# Working through a nanobody interface with a bacterial putative restriction endonuclease domain

The starting design is a 118-residue nanobody (VHH) modelled against a largely hydrophobic patch on a bacterial putative restriction endonuclease domain-containing protein.

Target sequence: MSPLLESPAQTPIRFKLQPVLRLNDDQLFDLCQLNRDLRIERSAEGELLIMSPTGSEAGARNSSLTGQLWFWNRTLGLGRTFDSSAGFVLPDGAMRSPDAAWIRRERWDALSAEQRQKFAPLPPDFVAELRSPSDLIADLKAKMQAYIDNGVTLGWLIDPQTRQVWIYRPNLPPELLQSPLSLSDPLLPGFVLDLGDIFTE

Starting nanobody: QVQLQESGGGLVQPGGSLRLSCAASGSNYTFIFMGWYRQVPGKERELVATILNNDLTFFADSARGRFTISRGNAKNTVYLQMNNLKPEDTAVYYCWSISVGSLVTETWGQGTQVTVSS

Backbone model:
Amino acid sequence: MSPLLESPAQTPIRFKLQPVLRLNDDQLFDLCQLNRDLRIERSAEGELLIMSPTGSEAGARNSSLTGQLWFWNRTLGLGRTFDSSAGFVLPDGAMRSPDAAWIRRERWDALSAEQRQKFAPLPPDFVAELRSPSDLIADLKAKMQAYIDNGVTLGWLIDPQTRQVWIYRPNLPPELLQSPLSLSDPLLPGFVLDLGDIFTE
Amino acid sequence: QVQLQESGGGLVQPGGSLRLSCAASGSNYTFIFMGWYRQVPGKERELVATILNNDLTFFADSARGRFTISRGNAKNTVYLQMNNLKPEDTAVYYCWSISVGSLVTETWGQGTQVTVSS
């Protein structure tokens, strides 16, 4: 395997376009709609982050994560689930698309119809990120802390490469779990994420 | 892999015009952004103008109203038309793009000098 394929200095590509290019939320949404094969995010500082397309194995892991979350939520109806195609505008101005997210029903229902059709202007209650081979763990850890700082209540950073999970909660240091078989939390009553298919090679 | 080649730079008097061209080569890519940066020695590169793949265009305040950006008929060429040039526009101009193939890639041209002097 070529070192160049393993050194994605340009993936994600971060570039700061201010003051020339300052996309408002609607313009950013339109850009994302035009480029549906890409994950495009905006940092709190206004930098655009453009990620390469997801590989097939990472997609399968994402499907397992979001499918399990969706199935659980369907049973009790306590909220709304989202996959990586949804974007959220956070209080610090960032726009992020976590691999999986969940919002309590009352918070989702408080949004207008217009807000539900574009980027939702609120932090999810729960987010999860699956590390792909091209992700730097330090960047994902910073992203998870930023979610918490913006009002997310629970975050799971799942790293299939190391079989580690980092759990993020407000006002607490991240908790590391080594090779867990499953994940649960009282925020998601009755949800048990089975990590078997996610950690499978 | 995208490769970018600029042309059209040169010496011009204040108030004059230049048209910069950037030809992209390579296959199996789609542009997300194409545009132009410029760099004065000792300063950071600054974005001057960009065109998105939905044809929206954006310009630095210093360029707005004087410069336009467009794509050629073949869609692999981008042009920067610079009118009413001023001495402060003197810089090396770089063609720049973000494109997607198997990976998202940022690509820079080698640069073309624009000099505006009386």

Numbering is sequential along each chain and follows no antibody scheme. All structures and binding outcomes here are computational estimates, and none has been measured.

In CDR1, binder I32 rests on target L38, and F33 on target F15 and L21. In CDR2, L52, N53 and N54 meet the target helix at L31 and L34, N53 hydrogen-bonds to target N35, and F58 covers target L21 and L23. Framework L47 touches target V20. In CDR3, W96 and I98 share target F15, V100 meets target L38 and P53, and V104 lies against target I13, I50 and S52, with a backbone hydrogen bond to S52.

Each step modifies the baseline, meaning the best design so far.

## Step 1: L103→Y

The L103→Y variant shows essentially unchanged predicted binding. In CDR3, L103 only grazes target S52, while the tyrosine reaches target A9. That small contact apparently adds little, and the baseline keeps leucine.

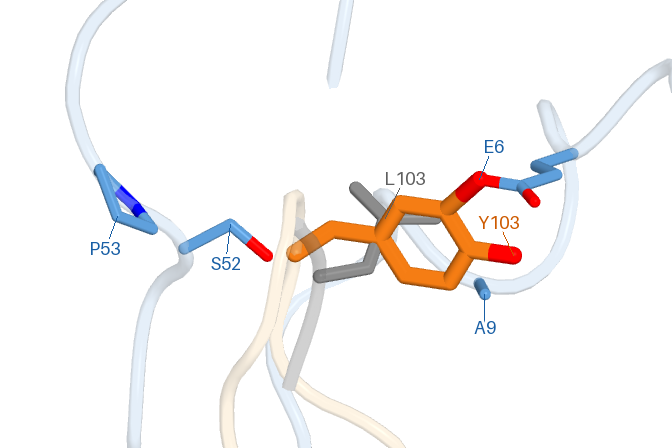
L103→Y, with the old side chain gray, the new one orange, and target E6, A9, S52 and P53 blue. Here and below, any dashes link polar atoms that lie close in one sampled model; the text counts only contacts that most of the models share.

## Step 2: W96→M

With W96→M, the binder is predicted to underperform the baseline. Methionine still touches target F15, but binder F33 loses target L21 and binder L52 loses target L31. The broad, rigid indole may support the surrounding packing in a way a flexible chain cannot. W96 stays.

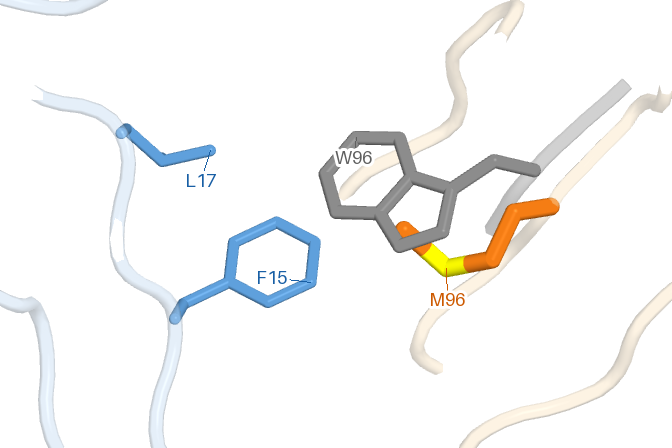
W96→M beside target F15 and L17.

## Step 3: I98→Y

Predicted binding after I98→Y is far worse than that of the baseline. Isoleucine sits against F15 on a target strand, whereas the variant cannot be placed reliably, so its contacts are unknown. A large ring with a polar tip may not fit this hydrophobic spot. I98 stays.

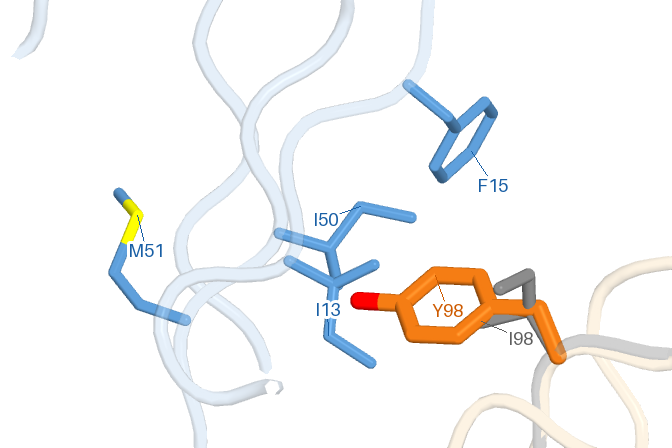
I98→Y, overlaid on the earlier pose, with target I13, F15, I50 and M51.

## Step 4: F59→Y, V104→Q, T105→L and E106→Q

In this binder, F59→Y, V104→Q, T105→L and E106→Q together sharply reduce predicted binding, leaving no dependable model of the complex. Beforehand, F59 only brushes target V20, and T105 and E106 brush target I13. V104 is much more engaged, so a polar glutamine against target I13 and I50 is a plausible culprit, though the step does not isolate it. None is kept.

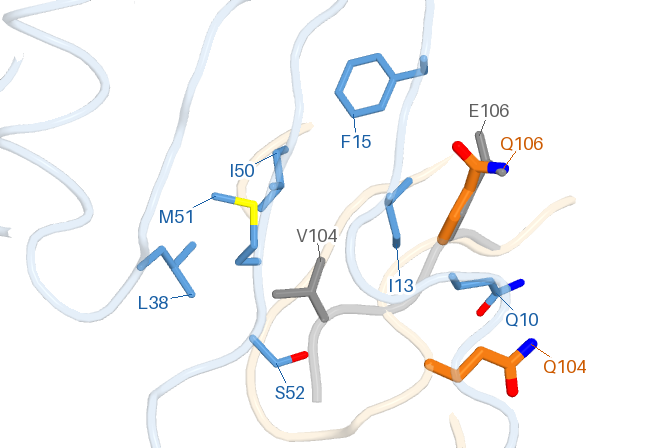
V104→Q and E106→Q, overlaid on the earlier pose, near target I13, I50 and S52.

## Step 5: F33→V, F59→R, V100→L and E106→L

The computed outcome of F33→V, F59→R, V100→L and E106→L is strongly negative for binding. No trustworthy pose emerges. Valine removes the ring that meets target F15 and L21, arginine brings charge near target V20, and the leucines alter the side chains facing target L38, P53 and I13. Losing the ring could be costly, but the effects cannot be separated. The baseline stands.

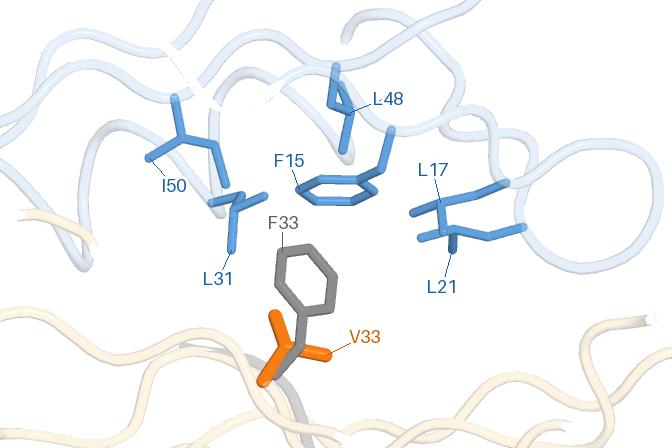
F33→V, overlaid on the earlier pose, among target F15, L17, L21, L31, L48 and I50.

## Step 6: V100→I

The V100→I substitution reduces predicted affinity for the target. Isoleucine retains target L38 and P53, and binder L103 even gains target Q10, so the contacts do not explain the loss. The baseline keeps valine.

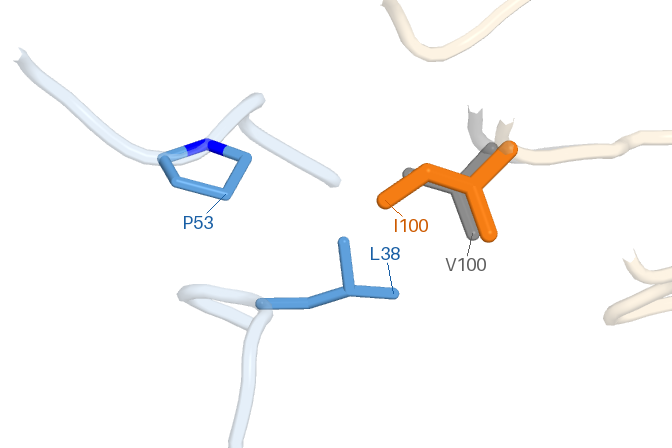
V100→I against target L38 and P53.

## Step 7: N54→T

The N54→T variant shows better predicted binding. This CDR2 position shifts its contact along the target helix from L34 to L31. Threonine's methyl group probably suits that leucine-rich face better than asparagine's amide. T54 enters the baseline.

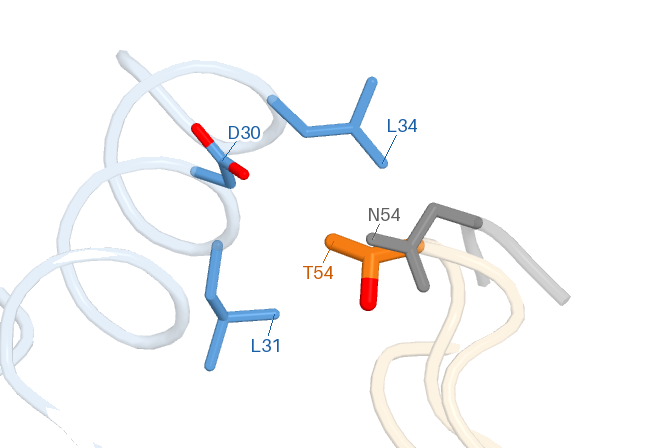
N54→T beside target D30, L31 and L34.

## Step 8: F33→W, L56→Q, F58→I and F59→S

With F33→W, L56→Q, F58→I and F59→S, the binder is expected to fall far short of the baseline, and its placement is uncertain. Baseline F33 now nestles among target F15, L21, L48 and I50, where tryptophan may be too large. However, the step also changes L56 at target Q27, F58 at target V20, L21 and L23, and F59 near target V20, so the cause remains open. All are dropped.

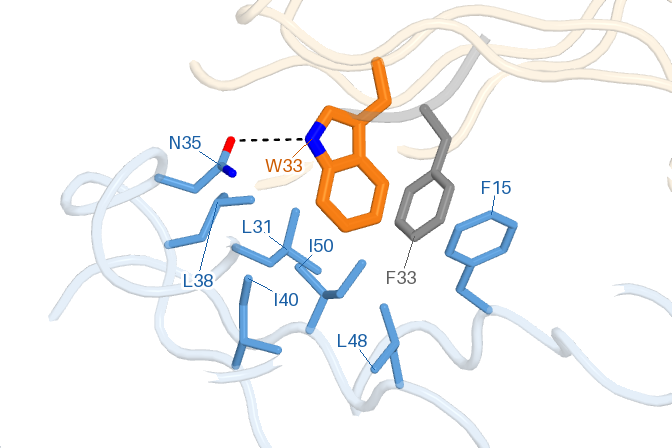
F33→W with target residues including F15, L31, L38, L48 and I50.

## Step 9: N53→L

Modelled binding after N53→L is far worse than that of the baseline. N53 leans on target L34 and hydrogen-bonds to target N35, while the variant has no convincing pose. Leucine is similar in size but its side chain cannot hydrogen-bond, which suggests that the polar interaction matters. N53 stays.

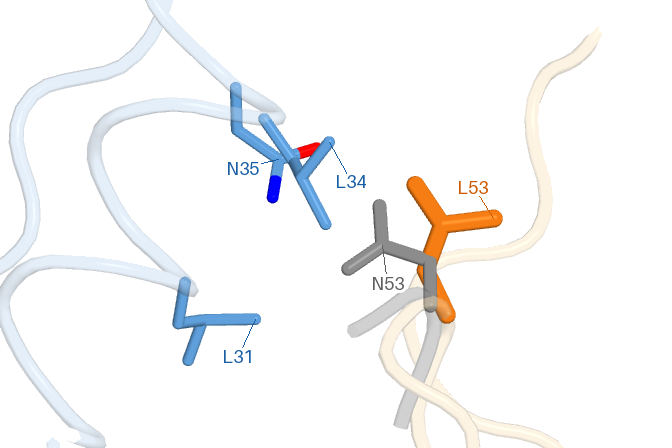
N53→L near target L31, L34 and N35.

## Step 10: F58→L, V100→F, L103→Y and V104→L

Together, F58→L, V100→F, L103→Y and V104→L boost predicted binding. L58 keeps target L21 and L23 and trades V20 for L17. F100 spans target L38 and P53, where the baseline valine reaches only L38. Position 103 moves from target Q10 to P8. L104 keeps target I13 and I50 and adds L38 and M51, giving up the S52 contact and hydrogen bond.

Elsewhere, binder I32 gains target N35, F33 shifts from target L21 to L31, and L47 from target V20 to L21. Fuller hydrophobic coverage by CDR3 is a reasonable explanation, but no single substitution can take the credit, and L103→Y alone is neutral in step 1. All four carry forward.

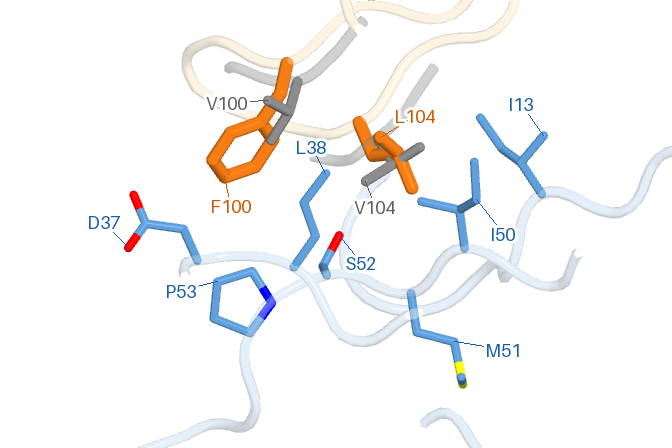
V104→L and V100→F with target I13, D37, L38, I50, M51, S52 and P53.

## Step 11: L58→G

Against the baseline, the computed outcome of L58→G is positive for binding. Glycine gives up leucine's packing with target L17, L21 and L23 and merely skims V20 and L21. Meanwhile, binder F33 gains target L17, binder L47 exchanges target L21 for L17 and V20, and binder Y103 leaves target P8. Removing the side chain may let this target loop settle against neighbouring binder residues. G58 joins the baseline.

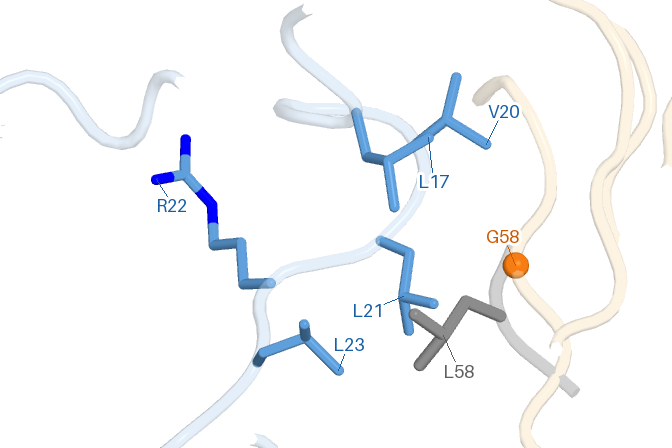
L58→G beside target L17, V20, L21, R22 and L23.

## Step 12: I98→L

The I98→L substitution is roughly neutral for predicted affinity. Leucine holds target F15 and I50 but loses I13. Binder L56 gains target L21, while F33 loses target L31 and E106 loses target I13. Given the tyrosine result, this site seems to prefer a medium aliphatic side chain, with either branching pattern. I98 stays.

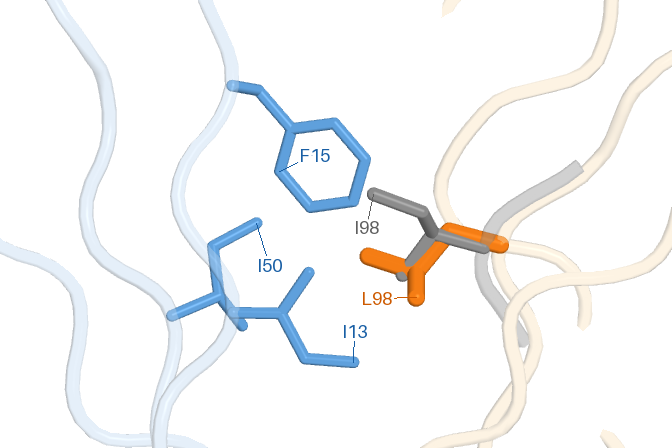
I98→L against target I13, F15 and I50.

## Step 13: G58→F

The G58→F variant shows much poorer predicted binding. The restored ring contacts target V20, L21 and L23, but binder F33 swaps target F15 and L31 for L21, and binder T50 loses target L21. As step 11 suggests, bulk here may buy local contacts at the expense of the wider fit. G58 stays.

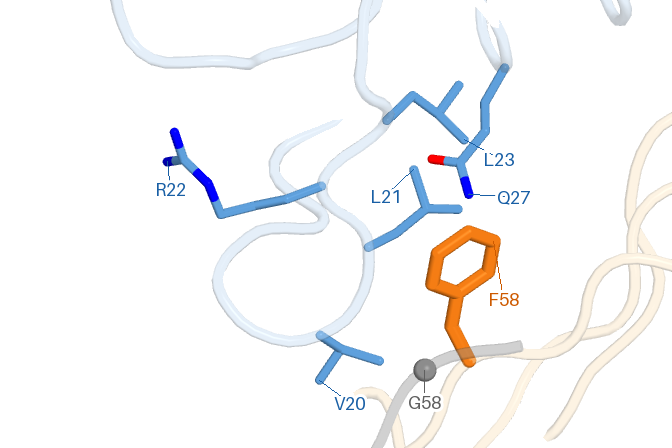
G58→F with target V20, L21, R22, L23 and Q27.

## Step 14: I32→L

With I32→L, the binder is predicted to underperform the baseline. Leucine keeps target L38 but loses N35. Binder F33 also loses target L31 and I50, and I98 loses target I13, although L56 gains target L21. Isoleucine's branch near the backbone may help position the adjacent F33 ring. I32 stays.

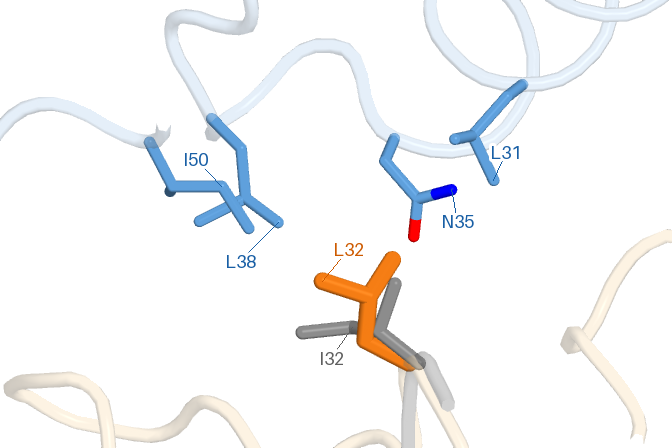
I32→L near target L31, N35, L38 and I50.

## Step 15: E106→Q

Expected binding after E106→Q is on par with that of the baseline. Both side chains rest on target I13, suggesting that the charge matters little. Binder L47 trades target L17 for F15, F33 loses target L31, and T50 loses target L21, with no clear net effect. E106 stays.

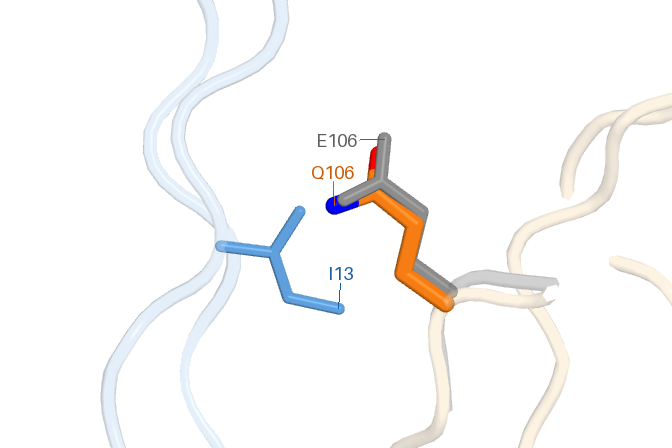
E106→Q beside target I13.

## The resulting design and what the target wants

The best design is the one from step 11, predicted to bind far better than the start and modelled with a confident interface. It carries N54→T, F58→G, V100→F, L103→Y and V104→L.

Final nanobody: QVQLQESGGGLVQPGGSLRLSCAASGSNYTFIFMGWYRQVPGKERELVATILNTDLTGFADSARGRFTISRGNAKNTVYLQMNNLKPEDTAVYYCWSISFGSYLTETWGQGTQVTVSS

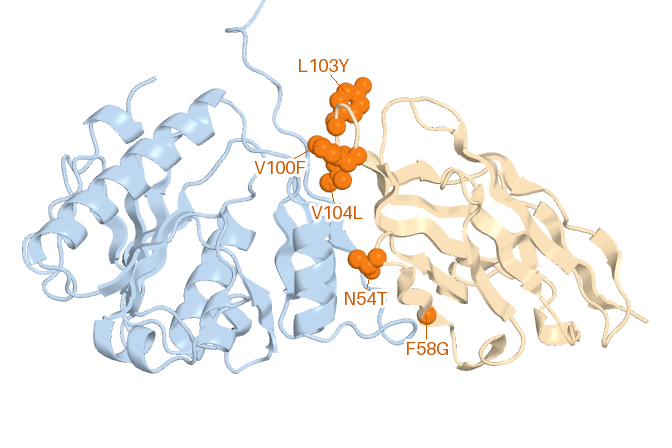
The final complex, with the target pale blue, the binder pale orange and side chains that differ from the start as orange spheres.

The predictions favor a hydrophobic centre around target F15, built from aromatic binder residues F33 and W96 and an isoleucine or leucine at 98, with I32 alongside. At the target helix and the loop after it, they favor threonine at binder position 54 and asparagine at 53 for its hydrogen bond to target N35. Binder F100 and L104 extend the hydrophobic coverage around target L38, though their support comes only from a combined step. Facing the target loop from L17 to L23, binder position 58 does best as glycine, leaving the packing to neighbours such as L47, T50 and L52, while binder F59 forms a backbone hydrogen bond with target V20.

Binder positions 103 and 106 tolerate the single substitutions tried. The predictions argue against phenylalanine at 58, tyrosine at 98, methionine at 96 and leucine at 53, and even against the conservative I32→L and V100→I. On this greasy surface, they favor side chains that fit with their neighbours over a simple increase in hydrophobic bulk.